Researcher: The target is the SMC hinge domain of structural maintenance of chromosomes protein 3 from Caenorhabditis elegans.

Target sequence: NGYYGTVIELAEVPDMFRTAVEVIAQNRLFYHVVETDRIATKILRKFNEMQLPGEINFFPMNRVSAPRQRDLSNNSNARPMSDVIDYEVQYDKVFKSITANVIIVRTLDQAA

Starting nanobody: EVQLVESGGGVVQPGGSLRLSCAASGFTFSSYLMSWVRQAPGKGPEWVSSISLKGLRTMYADSVKGRFTISRDNSKNTLYLQMNSLRPEDTALYYCAKDLLFPEDFDRSSQGTLVTVSS

Backbone model:
């Protein structure tokens, strides 16, 4: 029916990066991923009809866009944050939108 | 204690294929990103490929993209690397690594498996 789950349900993150991903994503971890904005509107209408507390937010996959990804091919000390998140390829735009252009950098200060 | 045991290396002619295996123990295998790293004689470690926790995403160095395929079987705690169209420059000792993003952080704790590509 075009409902896929919340962001946090659709991904796995290694323990060492969990806090960083949570800081980057913040409330978006709880956004509902849906196929289309029409589905989001339908769910929102039902949420409001039931008078449920709080707010409900969506990533409609037909509307979400990811920023242009940096070319890191010539920087062996950097990788995109999205590389460490385990999600199905159909959600790529969602997760790249959340991580934007955040990169993981290697600290080079060793014994120097 | 984390243990990683690589196998499947050998001698092969250019254009040939090999499949490497890495048996993992001492940690919850399915909770970690896994990588292959190789080290050619006289060179530092080079990142080859990584695979996400459940295998939904794979990543490759440009030098191996299209020729190598990383995979994992979390029920068997085993990581794999299928290497096709092998070239002499692929000659190296191959290691698997837990949670490795940068080859300079590689802390060798295993013997690796030797791949030799020669005519």
């Amino acid at each position: 029916n075009g409902y896929y789950g919340t962001v946090i349900e659709l991904a796995e993150v290694p323990d060492m990066f969990r806090t960083a991903v949570e800081v980057i994503a913040q409330n978006r971890l709880f956004y509902h991923v849906v196929e289309t904005d029409r589905i989001a509107t339908k769910i929102l209408r039902k949420f409001n009809e039931m008078q449920l507390p709080g707010e409900i937010n969506f990533f409609p996959m037909n509307r979400v866009s990811a920023p242009r990804q940096r070319d890191l091919s010539n920087n062996s000390n950097a990788r995109p944050m999205s590389d460490v998140i385990d999600y199905e390829v159909q959600y790529d735009k969602v997760f790249k939108s959340i991580t934007a252009n955040v990169i993981i950098v290697r600290t080079l200060d060793q014994a120097a | 204690e984390v243990q990683l045991v690589e196998s499947g290396g050998g001698v092969v002619q250019p254009g040939g294929s090999l499949r490497l295996s890495c048996a993992a123990s001492g940690f919850t295998f399915s909770s970690y990103l896994m990588s292959w790293v190789r080290q050619a004689p006289g060179k530092g470690p080079e990142w080859v490929s990584s695979i996400s926790l459940k295998g939904l995403r794979t990543m490759y160095a440009d030098s191996v993209k299209g020729r190598f395929t990383i995979s994992r079987d979390n029920s068997k705690n085993t990581l794999y690397l299928q290497m096709n169209s092998l070239r002499p420059e692929d000659t190296a000792l191959y290691y698997c690594a837990k949670d490795l993003l940068f080859p300079e952080d590689f802390d060798r704790s295993s013997q690796g498996t030797l791949v030799t590509v020669s005519s």

Modeller: Every structure here, and every gain, loss or lack of change, is computed rather than measured.

Researcher: The first mutant is E104→P in the binder, where the glutamate rests against the target's R106. How does it fare?

Modeller: It ranks lower than the starting design, which stays the current lead. The mutant cannot be placed reliably, so its contacts are unknown. Proline restricts the backbone and may distort this binder loop.

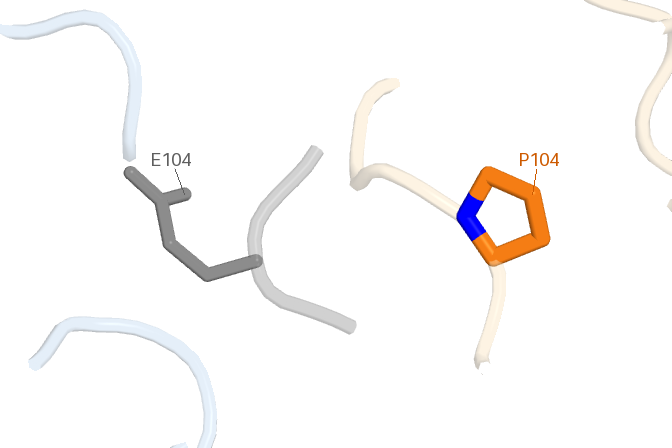
E104→P, with the old binder laid onto the new pose, the old side chain gray and the new orange; target residues, blue in other close-ups, are too distant to be drawn. Only one of the repeated predictions is pictured each time, with dashes for its possible hydrogen bonds; a bond that most other predictions lack is treated as absent in the text.

Researcher: What about L100→V? That leucine only grazes the target's R79.

Modeller: The ranking is about the same, and leucine stays. The modelled pose is uncertain, so contacts cannot explain the result, though a side chain so marginal may have little to lose.

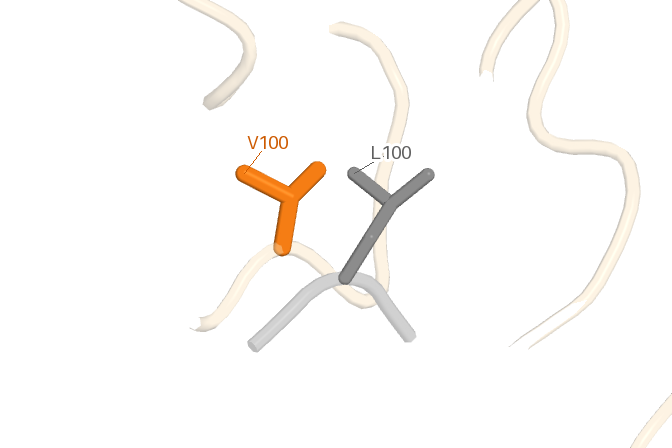
L100→V, with no target residue near enough to be drawn.

Researcher: The binder's F102 lies against target residues N77, A78, R79, I104, V105 and R106. What does F102→Y do?

Modeller: It is expected to reduce affinity, so it is dropped. No dependable pose emerges. Tyrosine adds only a hydroxyl, which suggests that the site lacks room or a hydrogen-bond partner at the tip of the ring.

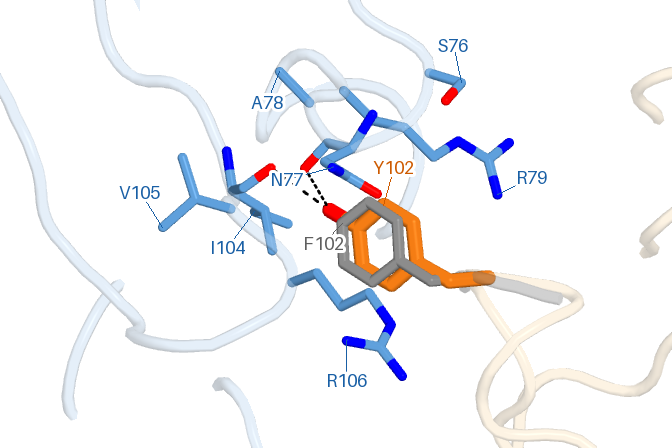
F102→Y among target residues N77, A78, R79, I104, V105 and R106.

Researcher: And D105→E, where the aspartate touches the target's R106 and forms a salt bridge with it?

Modeller: Predicted affinity is essentially unchanged, and aspartate stays. The glutamate still touches R106, but the salt bridge passes to the binder's E104, which may compensate. Binder residues K54 and L101 also lose packing against the target's E12 and R79, respectively.

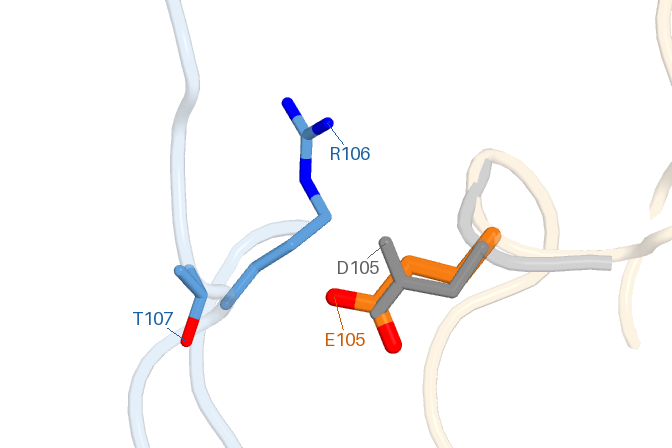
D105→E beside target residues R106 and T107.

Researcher: The binder's K54 contacts the target's E12 and D86, with a backbone hydrogen bond to D86. What happens with K54→R?

Modeller: This mutant ranks far higher and becomes the current lead. Arginine keeps those contacts and adds a salt bridge to D86 and a hydrogen bond to its backbone. The binder's G55 gains a backbone hydrogen bond to D86 too. Since the charge is the same, the benefit probably comes from arginine's broad guanidinium group, which can engage this acidic loop in more ways than lysine's amine.

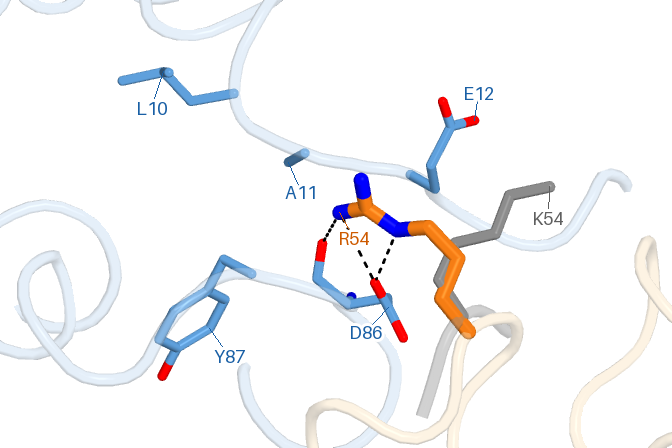
K54→R with target residues L10, A11, E12, D86 and Y87.

Researcher: How does M59→F compare? The methionine sits against D83, in a target helix.

Modeller: It ranks about level with the current lead and is not kept. Phenylalanine also meets D83, which may be all this position needs. Elsewhere, the binder's W47 loses contact with target R79, and its L53 loses contact with target E12 and a backbone bond to D86.

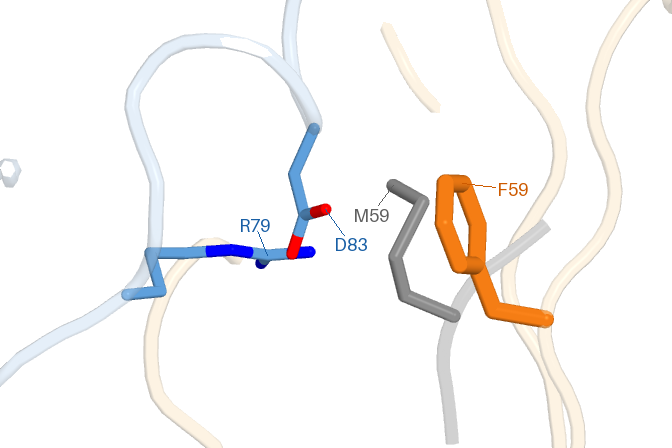
M59→F near target residues R79 and D83.

Researcher: What about F102→V, at the ring lying against the target's 77–79 and 104–106 stretches?

Modeller: That is expected to reduce affinity greatly, so phenylalanine stays. There is no trustworthy pose, but valine is probably too small to span both stretches. Together with the tyrosine result, this suggests a site closely matched to phenylalanine.

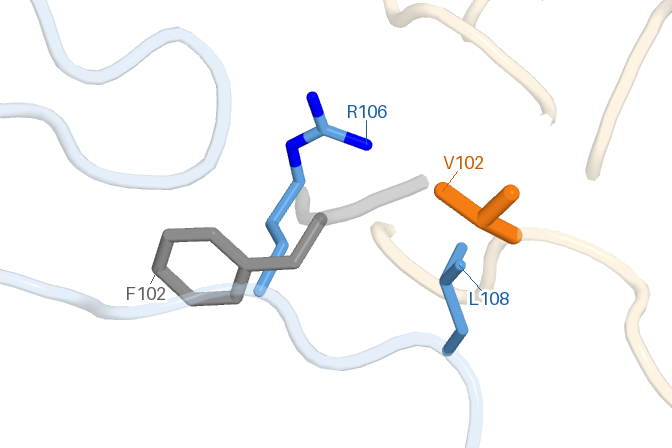
F102→V, with the old binder laid onto the new pose, and target residues R106 and L108.

Researcher: The binder's G55 makes a backbone hydrogen bond to the target's D86. What does G55→R give?

Modeller: A far lower ranking, so glycine stays. The arginine keeps that bond, forms salt bridges with target E12 and D86, bonds to the L10 backbone and touches A11, Y87 and E88. The binder's R54 and L100 also gain interactions, while its W47 and L53 lose some. These contacts do not readily explain so large a drop. Perhaps the turn needs a backbone shape that glycine adopts most easily.

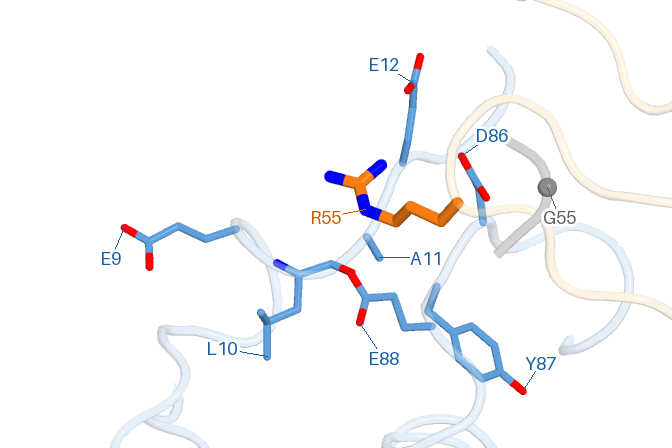
G55→R, with the old binder laid onto the new pose, and target residues including L10, E12, D86 and E88.

Researcher: And M59→V, at the methionine next to the target's D83?

Modeller: Expected affinity hardly moves, and methionine is retained. Valine still reaches D83. The binder's S50 gains a hydrogen bond to target R79, while its L53 and R57 lose some contacts and R57 comes near the like-charged target K96. Position 59 seems to tolerate quite different hydrophobic shapes.

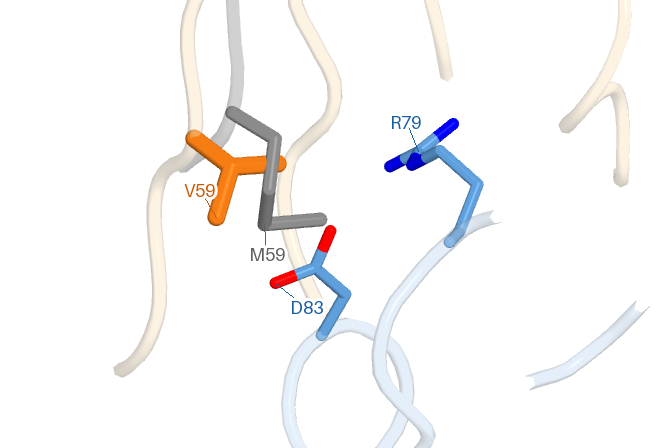
M59→V near target residues R79 and D83.

Researcher: The binder's R57 forms a salt bridge with target D83, bonds to the backbones of S82 and I85, and both touches and hydrogen-bonds Y87. How does R57→Q fare?

Modeller: It ranks lower and is set aside. Glutamine lies against Y87 and bonds to its backbone, but the links to S82, D83 and I85 disappear. New contacts from the binder's D62 to target S73 and N74 apparently cannot make up for arginine's charge and reach.

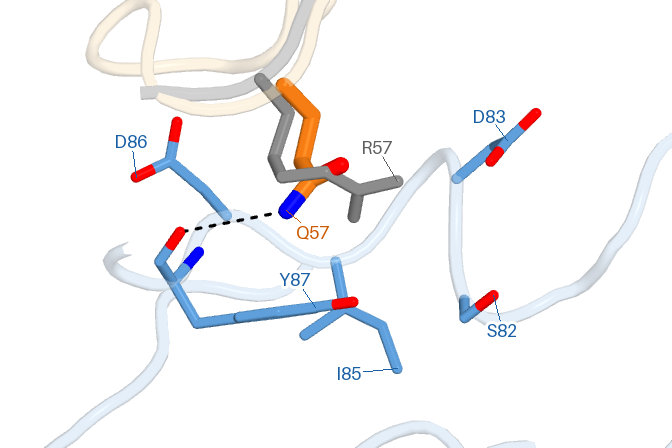
R57→Q with target residues S82, D83, I85, D86 and Y87.

Researcher: What about L53→R? The leucine nestles against the target's E12, V13, P14 and D86, and its backbone bonds to D86.

Modeller: A large reduction in affinity is expected, so leucine remains. The pose is too uncertain to read. Despite the nearby acids, this spot may need a compact nonpolar group against V13 and P14.

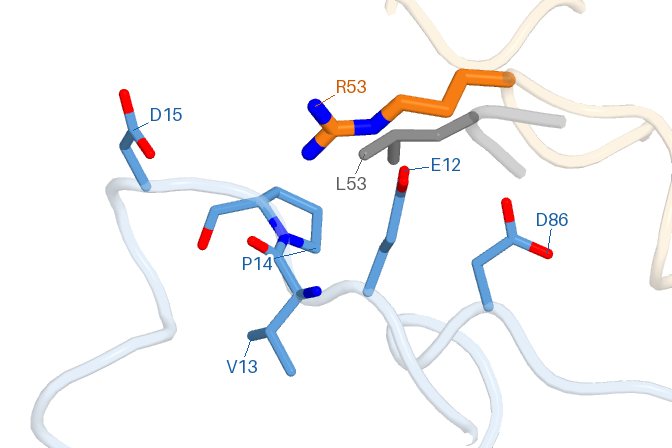
L53→R with target residues E12, V13, P14, D15 and D86.

Researcher: The binder's L101 sits among target F17, R79, V84 and I104, with a backbone hydrogen bond to R79. What does L101→F do?

Modeller: It ranks far lower than the current lead and is discarded. Phenylalanine keeps F17, V84 and the backbone bond, but no longer fits against R79 or I104. The binder's W47 also loses R79, and its L53 and G55 lose their backbone bonds to target D86. The ring is probably too bulky for this largely hydrophobic pocket and shifts the rest of the interface.

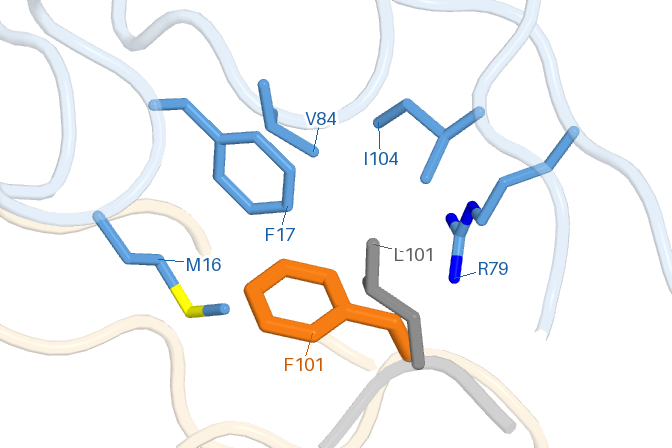
L101→F among target residues M16, F17, R79, V84 and I104.

Researcher: And R57→Y, replacing the arginine that links to the target's S82, D83, I85 and Y87?

Modeller: This is expected to reduce affinity sharply, and arginine stays. The prediction gives no reliable placement. Like glutamine, tyrosine lacks a positive charge for D83, and its rigid ring may also fit poorly.

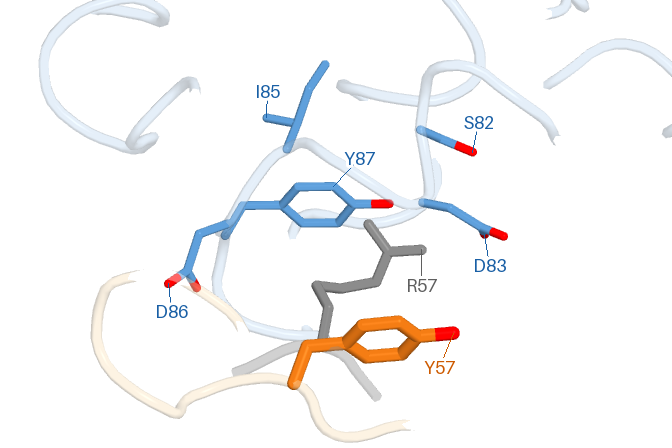
R57→Y with target residues S82, D83, I85, D86 and Y87.

Researcher: How about L53→Y, at the leucine touching the target's 12–14 loop and D86?

Modeller: The mutant ranks far lower, leaving the current lead in place. Its contacts cannot be assigned with confidence. Tyrosine and arginine are both larger and more polar than leucine, so either property could be responsible.

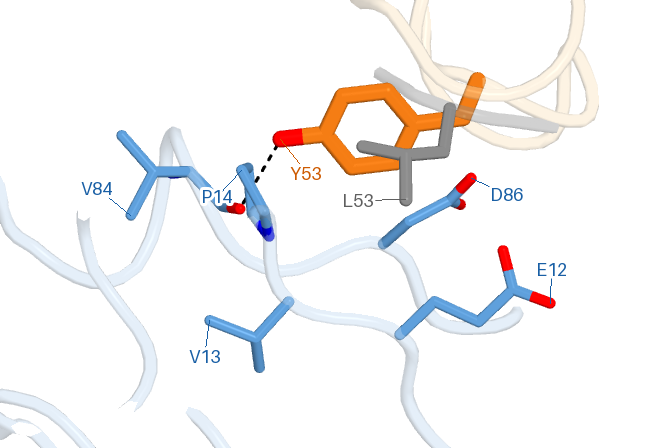
L53→Y with target residues E12, V13, P14, V84 and D86.

Researcher: The binder's L56 runs along target D86, Y87 and E88, with a backbone hydrogen bond to D86. What happens with L56→R?

Modeller: It is expected to enhance affinity and joins K54→R in the current lead. R56 keeps leucine's contacts and takes over from R54 the salt bridge to D86 and the hydrogen bond to its backbone. R54 now pairs with target E12 instead. A longer side chain with a polar end may suit this acidic surface, though the rearrangement alone does not show that charge is the cause.

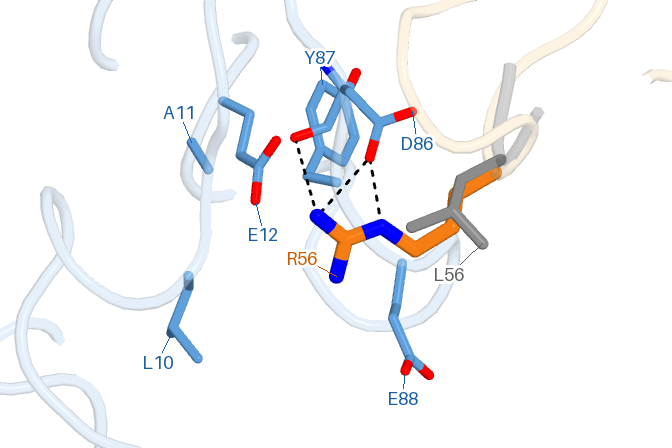
L56→R with target residues E12, D86, Y87 and E88.

Researcher: Then what does R56→Y do, given that this arginine pairs with target D86 and touches Y87 and E88?

Modeller: The two rank about equally, and arginine is kept. Tyrosine preserves the packing and its own backbone bond without the salt bridge. The binder's R54 trades its E12 bridge for hydrogen bonds to the target backbone at L10 and D86. Positive charge therefore seems dispensable at 56 if a large, polar-tipped side chain covers the loop.

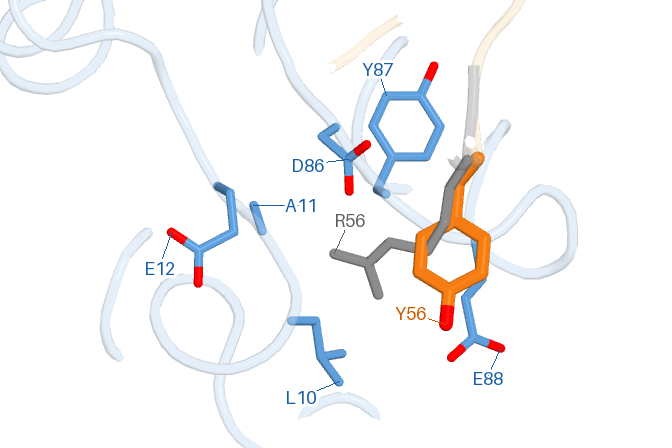
R56→Y with target residues L10, E12, D86, Y87 and E88.

Researcher: And R56→N, at that same arginine along the target's 86–88 loop?

Modeller: Asparagine ranks lower and is not adopted. It touches the same residues and hydrogen-bonds D86, while the binder's R54 switches its salt bridge from E12 back to D86. Since uncharged tyrosine is tolerated, asparagine's smaller size is the likelier problem.

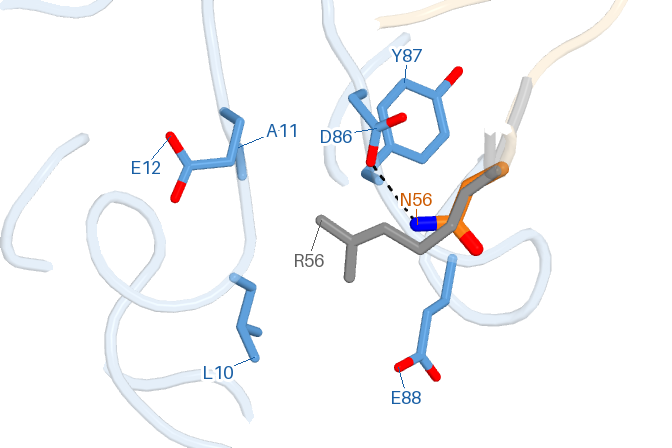
R56→N with target residues E12, D86, Y87 and E88.

Researcher: What about E104→L, where the binder's glutamate leans on the target's R106?

Modeller: This replacement is expected to enhance affinity and enters the current lead. Leucine also leans on R106 and no other contact changes, so the contacts leave the gain unexplained. It may suit the nonpolar stem of R106 at a lower cost in shedding water, without constraining the backbone as proline does.

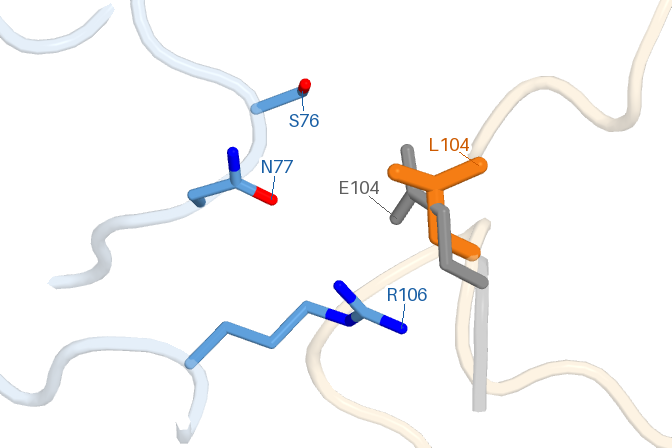
E104→L with target residues S76, N77 and R106.

Researcher: The binder's D99 now only brushes the target's M16. How does D99→V fare?

Modeller: It ranks lower, so aspartate stays. Valine settles against M16 and the binder's L33 reaches target V84, but the binder's D105 comes close to the like-charged target D109. That repulsion, or the loss of an aspartate that supports the binder loop, may outweigh the added packing.

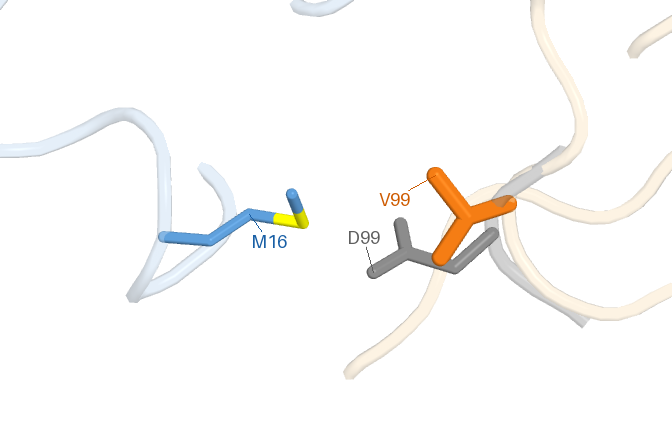
D99→V beside target residue M16.

Researcher: Which design is best overall?

Modeller: The one carrying K54→R, L56→R and E104→L. It ranks far higher than the start, and its interface is predicted with moderate confidence.

Final sequence: EVQLVESGGGVVQPGGSLRLSCAASGFTFSSYLMSWVRQAPGKGPEWVSSISLRGRRTMYADSVKGRFTISRDNSKNTLYLQMNSLRPEDTALYYCAKDLLFPLDFDRSSQGTLVTVSS

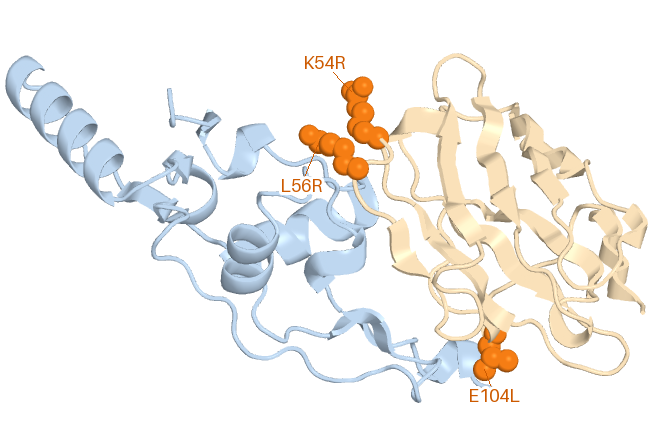
The whole final complex, with the target pale blue, the binder pale orange and the side chains that differ from the start as orange spheres.

Researcher: What does this target want from a binder?

Modeller: The predictions favor a binder that covers both an acidic patch and a more hydrophobic one. At the target's E12, D83 and D86, binder residues 52–57 supply hydrogen bonds and salt bridges, with backbone bonds converging on D86. Arginine is preferred at 54 and 57, and a large side chain such as arginine or tyrosine at 56. Positive charge is not welcome everywhere, however: leucine is favored at 53 and glycine at 55, and arginine at either is expected to reduce affinity greatly.

Around the target's F17, R79, V84, I104 and R106, the predictions favor closely fitting nonpolar groups, with leucine at binder position 101, phenylalanine at 102 and leucine at 104. They argue against phenylalanine at 101, shrinking or adding a hydroxyl to 102, proline at 104, valine at 99, and tyrosine at 53 or 57. Binder positions 59 and 105 look more forgiving, accepting other hydrophobic residues and glutamate, respectively, with no predicted gain.